The target is GDP-mannose pyrophosphatase from Henriciella.

Target sequence: MSKAGPGSRVKIIGQTILSDDWATLTKYAFDYQRRDGQWERQDREVYHRGDSVAVLPFDPNRNTVLLLRQFRLAAALNEDGGAMIEACAGAVEDESLDVTVHREALEELGYRLNKVTRAFMAYSTPGSMTERIYCYTAHYTPTDKVENGGGRADEGEDIEVLEMPLDEAYAMVASGTIMDAKTILLLQHLKLSLG

Starting minibinder sequence: RRKYEYEVIEVTVENAKLGEVGTTAKPPYIDVAEDGQSIQSSDVSPKTSIAKGDVVYLRRAGKLYAVLVLDVDAAARTLTVRFRVD

This is the structural model for those sequences.
């Protein structure tokens, strides 16, 4: 665990807000001490969009997982179709991580989950974002579906719930059909934990 | 940026083991009357454990909420919960 202090290898010199709309984009000027001991001035743009949870629900009796498909403008801009297959995920607001996982699964998938378990945490894009993604696994059964899912339309969400065998989802990672980082990580994690 | 409203309420639960950390893996499903006086639940039994820090699902006025248990009073048979008001 790193400890920042007066002798740390980073000294923030200044900062400029470049954008402050949906989230804050700030340009930092800082002094950085290289591994050889020399200090250098660097600039970095950092997007402060907060943390997220993601959850991959698994039915151990049927060997199925719950995923979703939704439009992602960033993917569309890269001409990757825009429709991304993802694990259920959402921003952490003024709630605990566990509450956030359960609320997002209810809203996006329509399921009450059981055995919600913290699997790992990953930075999504540490070169430019502060976002940490807290990744969870969970269990579900068919009778745990209590609503339709699909997300919140008043927040612009338009989500298709997908249920498929784990091995089919895992094969989609290799074929490039699944290209979302947190989803790949969770599918691989679950596959390894079963093997 | 959207700001959300939260409520803290107290609900009565008659049939659960309040304050014990149990082996119940699925958060219980609790129906709450508008006045907070009555609890109906298909998932709550004498075997169900609910403790501070657990998540439960509440249905209130036709809406379903995933909520955090902030406190448990086993003698009074109550939970204090916080949830996001939509």
């Amino acid at each position: 665990m790193s400890k920042a202090g007066p002798g740390s290898r980073v000294k923030i010199i200044g900062q400029t807000i470049l954008s402050d709309d949906w989230a804050t984009l700030t340009k930092y000027a800082f002094d950085y001490q290289r591994r050889d001991g020399q200090w250098e001035r660097q600039d970095r743009e950092v997007y402060h969009r907060g943390d997220s949870v993601a959850v991959l629900p698994f039915d151990p009796n049927r060997n199925t997982v719950l995923l979703l498909r939704q439009f992602r403008l960033a993917a569309a801009l890269n001409e990757d179709g825009g429709a991304m297959i993802e694990a259920c995920a959402g921003a952490v607001e003024d709630e605990s991580l566990d509450v956030t996982v359960h609320r997002e699964a209810l809203e996006e998938l329509g399921y009450r989950l059981n055995k919600v378990t913290r699997a790992f945490m990953a930075y999504s894009t540490p070169g430019s974002m502060t976002e940490r993604i807290y990744c969870y696994t969970a269990h579900y059964t068919p009778t745990d579906k209590v609503e339709n899912g699909g997300g919140r339309a008043d927040e612009g969400e338009d989500i298709e719930v997908l249920e498929m065998p784990l091995d089919e989802a895992y094969a989609m990672v290799a074929s490039g059909t699944i290209m979302d980082a947190k989803t790949i990580l969770l599918l691989q994690h679950l596959k390894l934990s079963l093997g | 940026r959207r700001k959300y409203e939260y409520e803290v309420i107290e609900v009565t639960v008659e049939n659960a083991k309040l304050g014990e950390v149990g082996t119940t893996a699925k958060p219980p499903y609790i129906d709450v009357a508008e006045d907070g006086q009555s609890i109906q639940s298909s998932d709550v039994s004498p075997k169900t454990s609910i403790a501070k820090g657990d998540v439960v699902y509440l249905r209130r006025a036709g809406k379903l909420y995933a909520v955090l248990v902030l406190d448990v009073d086993a003698a009074a048979r109550t939970l204090t919960v916080r949830f996001r008001v939509d």

All structures and binding effects here come from computation, not measurement.

The first trial is Y57L, and predicted binding stays level with the starting design. Y57, on the binder's third strand, hydrogen bonds to the target's H102 and rests against H102 and R112. Leucine gives up H102 but keeps R112 and reaches the target's L106, while binder P27 gains a backbone hydrogen bond to R112. The gains may offset the loss. The starting sequence remains the working design, the best so far and the basis for the next mutation.

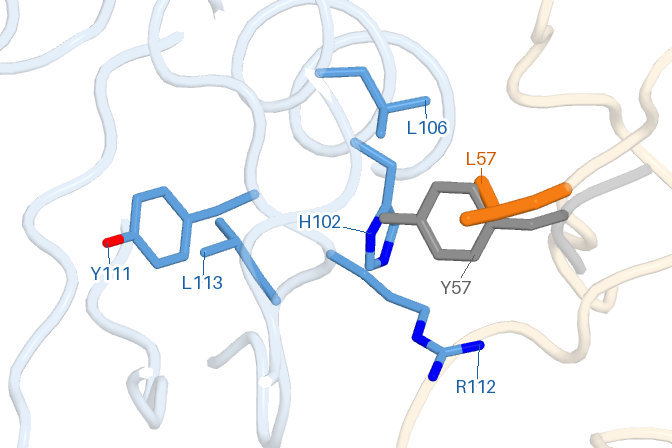
Y57L, with the old side chain in gray, the new one in orange, and target residues H102, L106, Y111, R112 and L113 in blue. Here and below, any dashes link polar atoms that lie close in one sampled model; the text goes by what most predictions agree on, which may be fewer bonds.

In the R84W variant, the modelled interaction is weakened. R84, on the binder's fifth strand, forms a salt bridge with target E107 and lies against R103, despite the positive charges of the target's R103 and R152. Tryptophan cannot make that bridge, which may explain the decline, although the variant's structure is too uncertain to show new contacts.

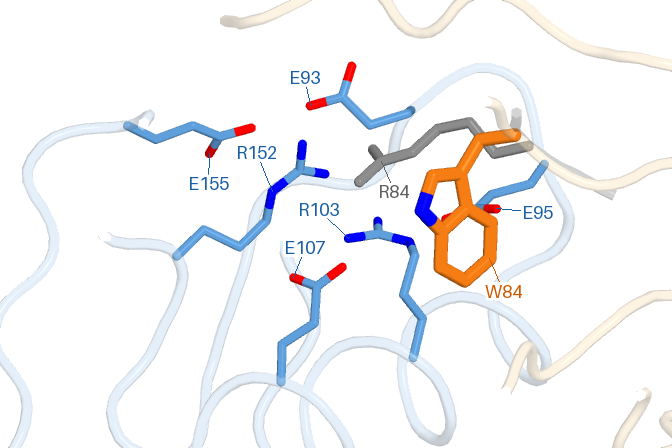
R84W among target residues E93, E95, R103, E107, R152 and E155.

Next comes A25S, which leaves predicted binding about unchanged relative to the working design. Alanine in this binder loop touches the target's K115. Serine keeps the contact and adds a hydrogen bond between the two backbones, while binder R2 settles against target E155. These additions bring no clear benefit, and alanine stays.

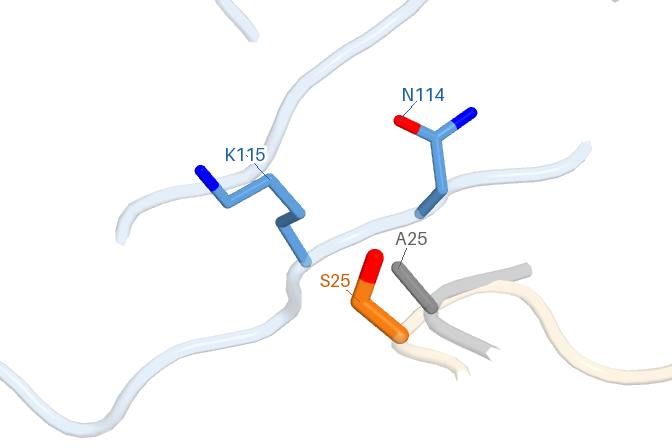
A25S beside target residues N114 and K115.

Set against the working design, Y57N is predicted to be far worse. The variant cannot be placed reliably, so the fate of tyrosine's contacts with target H102 and R112 is unknown. Since leucine is tolerated here, the tyrosine hydrogen bond appears dispensable. What the position probably needs is a sizeable nonpolar surface, which the small, polar asparagine lacks.

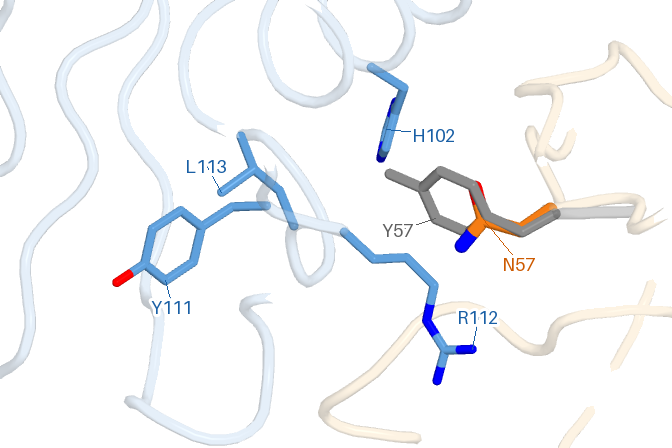
Y57N with target residues H102, Y111, R112 and L113.

The K26Q mutation is computed to be neutral for affinity. Lysine in this binder loop touches target N114 and forms a salt bridge with D144, but it also sits near the target's positive R112. Glutamine hydrogen bonds to D144 and lies against both R112 and N114, so losing an attraction may be balanced by losing a repulsion. Elsewhere, binder Y6 drops its hydrogen bond to the backbone of target D94. The working design keeps lysine.

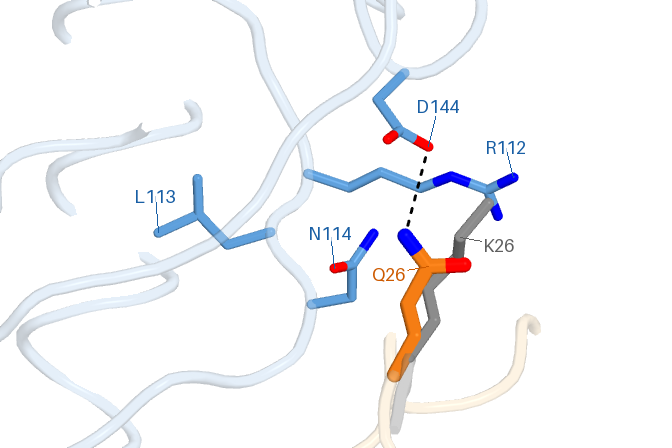
K26Q near target residues R112, L113, N114 and D144.

V55H underperforms the working design by a wide margin in the predictions. Valine, on the binder's third strand, nestles against D98, V99 and H102 of a target helix. Histidine is larger and more polar, and may not fit so close to the helix. There is no dependable structure of the variant to confirm this.

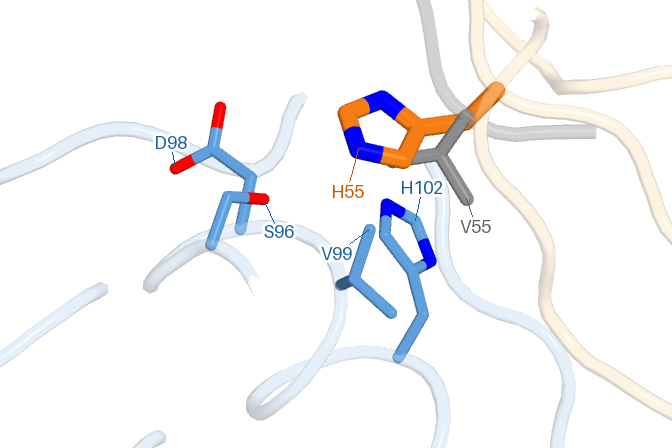
V55H with target residues S96, D98, V99 and H102.

Given L64A and A66G together, predicted binding drops sharply. Both sit on the binder's fourth strand, where L64 contacts the target's L106, V146 and E147, and A66 meets its H102 and R103. Each mutation removes nonpolar surface, and glycine also tends to destabilize a strand. The new arrangement is uncertain, and the loss cannot be assigned to either mutation alone.

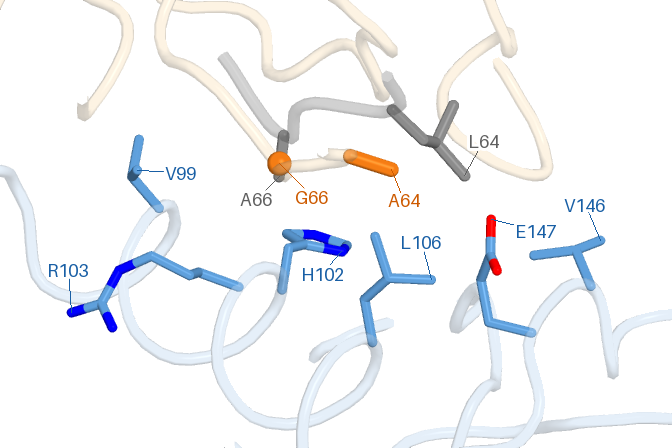
L64A and A66G with target residues V99, H102, R103, L106, V146 and E147.

In the R82N variant, the interaction is expected to weaken. From the binder's fifth strand, R82 holds target D94 through both a salt bridge and a hydrogen bond to its backbone. Asparagine has no charge and a much shorter reach, so it probably cannot maintain that hold, though the model leaves its position unresolved.

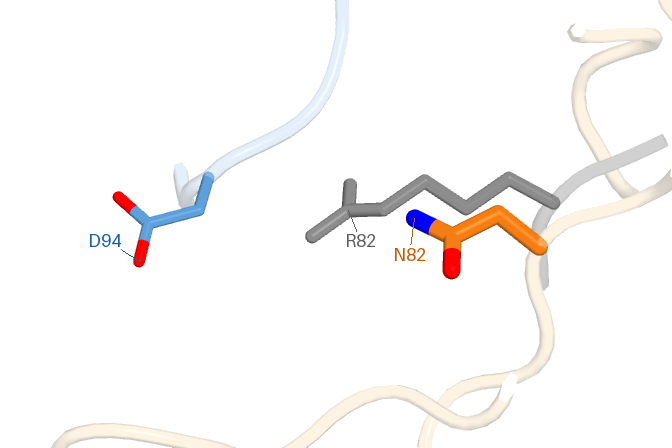
R82N beside target residue D94.

With L68E, predicted binding improves on the working design. Leucine on the binder's fourth strand touches target V99, and glutamate does the same, with no new salt bridge. Elsewhere, binder R2 gains contact with target E155, and binder Y6 loses its hydrogen bond to the target's D94 backbone. These shifts do not clearly explain the gain. L68E is carried forward.

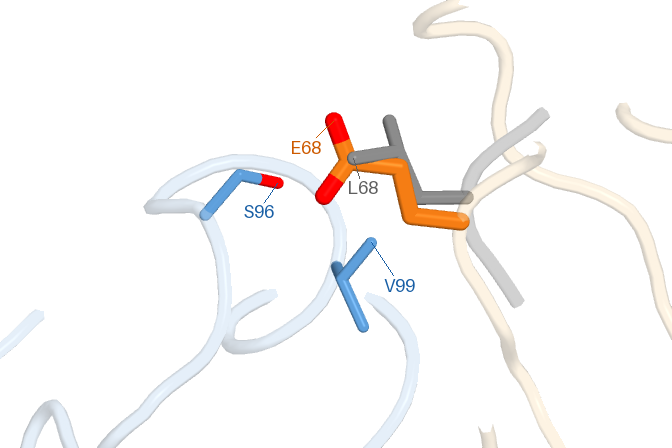
L68E with target residues S96 and V99.

Compared with this updated working design, P28L comes out as roughly equivalent in the predictions. Proline in this binder loop only grazes target R112, and leucine finds no lasting contact at all. Binder K26 also stops resting against R112. Position 28 seems to contribute little directly to the interface, and the mutation is set aside.

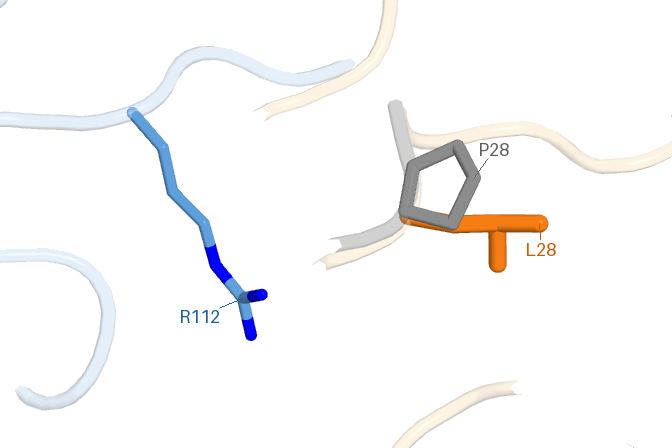
P28L near target residue R112.

The pair E68R and R84Y is computed to reduce affinity greatly. The first mutation reverses the charge beside target V99, and the second removes the arginine that pairs with target E107. No trustworthy arrangement of the complex emerges. The result echoes R84W, another aromatic replacement, but the charge reversal at binder position 68 could also be responsible, so the effects cannot be separated.

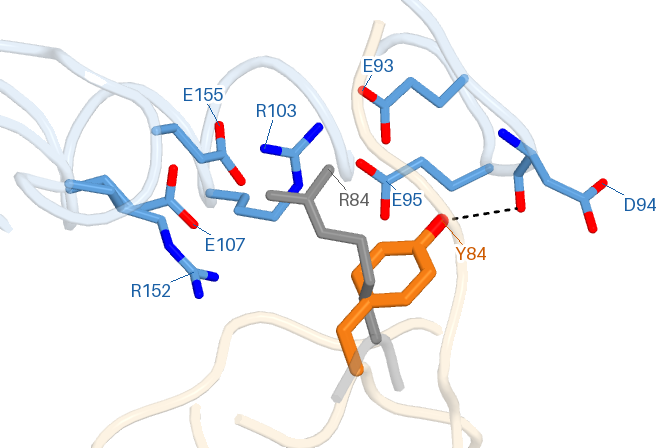
R84Y among target residues E93, D94, E95, R103, E107, R152 and E155.

Y29I outperforms the working design in predicted binding. On the binder's second strand, tyrosine and isoleucine both lie against target R112. Binder Y6 regains its hydrogen bond to the backbone of target D94, but that bond has already disappeared in other variants without an overall penalty, making it a weak explanation. The more compact isoleucine may simply fit better. Y29I joins L68E in the working design.

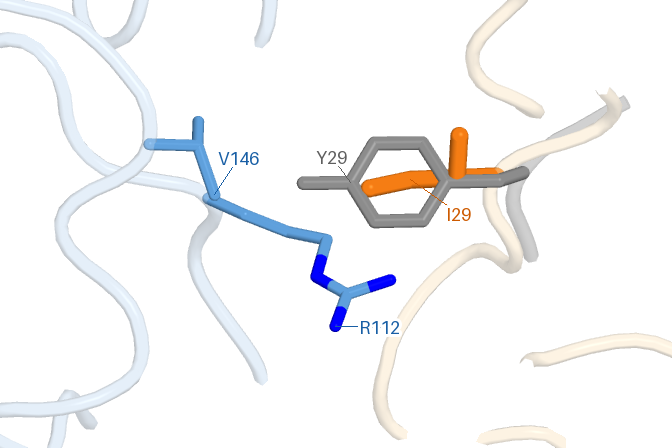
Y29I with target residues R112 and V146.

Given V67A and D86N together, predicted binding rises. Position 67, on the binder's fourth strand, only brushes target V99 as either valine or alanine. At the binder's C-terminus, the salt bridge from D86 to target R152 gives way to a hydrogen bond from the N86 backbone. That exchange is not an obvious advantage, and neither mutation is tested alone, so the source of the gain stays open. Both are carried forward.

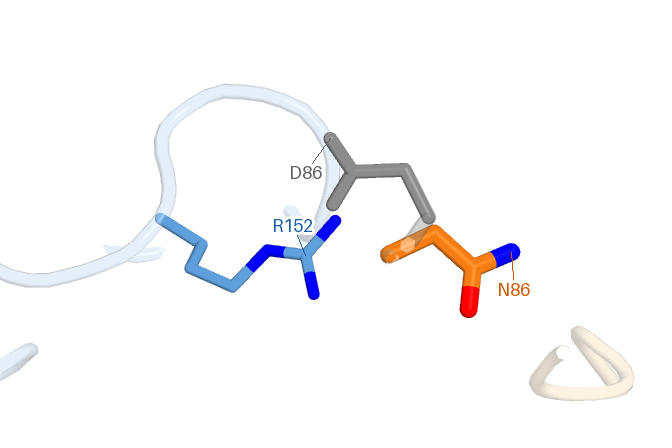
D86N beside target residue R152.

In the variant combining Y6W and K26Q, the modelled interaction is preserved. Y6, on the binder's first strand, lies against target D94 and E95 and hydrogen bonds to the D94 backbone. Tryptophan loses that bond and covers E93 and D94, suggesting that another aromatic ring can serve on this target loop. Binder Q26 again trades the salt bridge with target D144 for a hydrogen bond, and now also bonds to the target's R112 backbone. Neither mutation is kept.

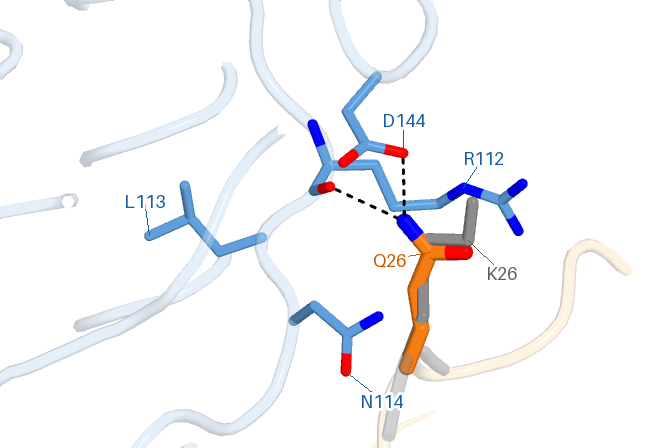
K26Q with target residues R112, L113, N114 and D144.

Y57L is tried again on the current working design, and predicted binding persists about unchanged. Tyrosine here contacts the target's H102, L106 and R112. Leucine keeps L106 and R112 but loses H102, hydrogen bond included. Meanwhile, binder P27 gains contact with R112, and binder L64 gains a backbone hydrogen bond to target E147. Tyrosine stays, though the repeated result supports the idea that nonpolar bulk is what counts here.

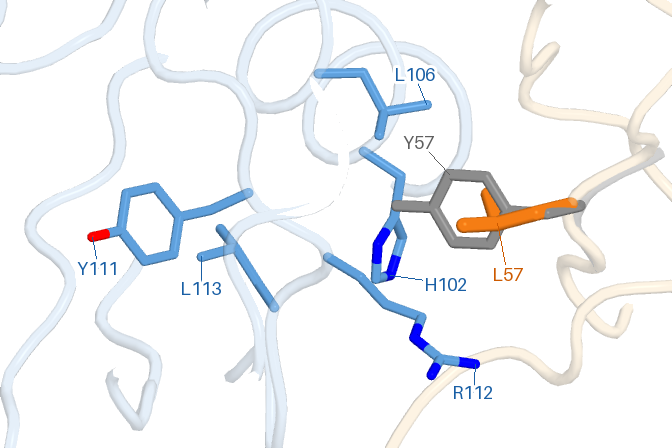
Y57L among target residues H102, L106, Y111, R112 and L113.

Set against the working design, L64M with R84K is predicted to be worse. Methionine keeps leucine's contacts with target L106, V146 and E147, and adds a backbone hydrogen bond to E147. Lysine keeps the positive charge but pairs with the target's E93 and E155 in place of E107.

The changes spread further. Binder Y4 and N86 lose their hydrogen bonds to target E155 and R152, respectively, while binder Y6 and Y57 gain bonds to target E93 and the L113 backbone. A need for arginine's reach toward E107 would fit every trial at position 84, but methionine may share the blame.

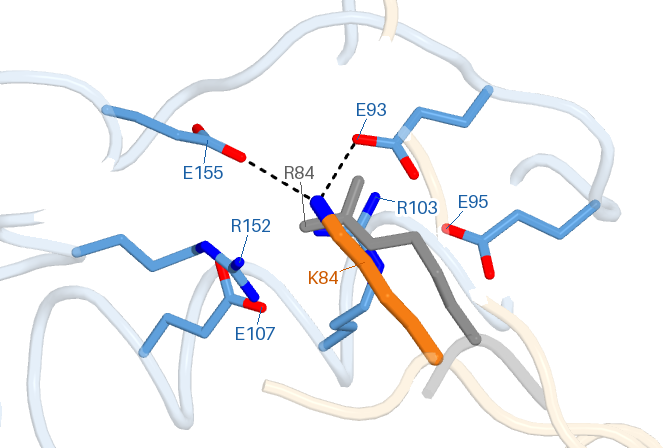
R84K among target residues E93, E95, R103, E107, R152 and E155.

The Y6D mutation is computed to reduce affinity. Where tyrosine rests on the target's D94 and E95, aspartate makes no stable contact, plausibly because it is short and repelled by this acidic loop. Binder R82 also loses its salt bridge to D94, and binder R84 switches from target E107 to E95, leaving the vicinity of R152. A new backbone hydrogen bond from binder L64 to target E147 apparently does not compensate.

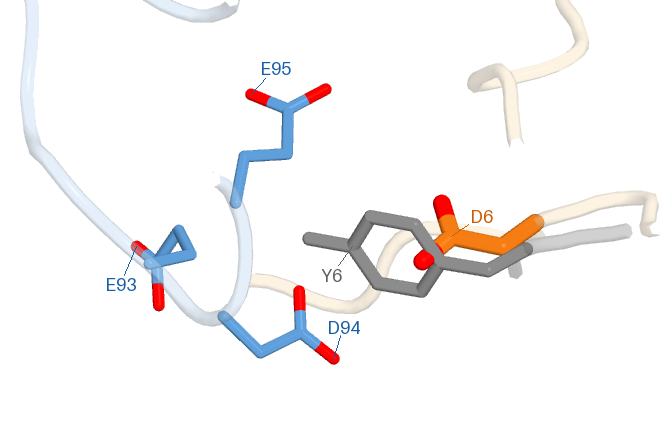
Y6D with target residues E93, D94 and E95.

The best design of the series carries Y29I, V67A, L68E and D86N. It is predicted to bind far better than the start, and its interface is modelled with confidence.

Final sequence: RRKYEYEVIEVTVENAKLGEVGTTAKPPIIDVAEDGQSIQSSDVSPKTSIAKGDVVYLRRAGKLYAAEVLDVDAAARTLTVRFRVN

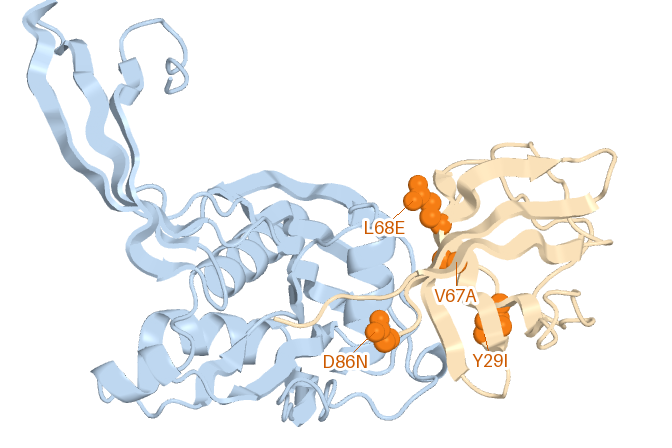
The whole final complex, with the target in pale blue, the binder in pale orange and the side chains that differ from the start as orange spheres.

Against this target, the predictions favor a binder whose strands lay a well-fitted nonpolar surface on the helix carrying V99, H102, R103 and L106. That means a compact valine at binder position 55, a substantial hydrophobic side chain such as tyrosine or leucine at 57, and leucine and alanine at 64 and 66. Histidine at 55, asparagine at 57, and trimming 64 and 66 together all bring large predicted losses.

Beside that patch, the predictions favor long, positive side chains, with binder R82 reaching target D94 and binder R84 reaching target E107. Every variant that replaces either arginine fares worse. Binder position 6 suits an aromatic ring against the target's acidic loop from E93 to E95, and a short, negative side chain there is best avoided.

Around the target's R112, the best design keeps a salt bridge from binder D43 and prefers isoleucine to tyrosine at 29, while binder positions 25, 26 and 28 tolerate the changes tried. The predictions also favor glutamate over leucine at 68, and alanine at 67 together with asparagine at 86, though the contacts do not make the reasons clear.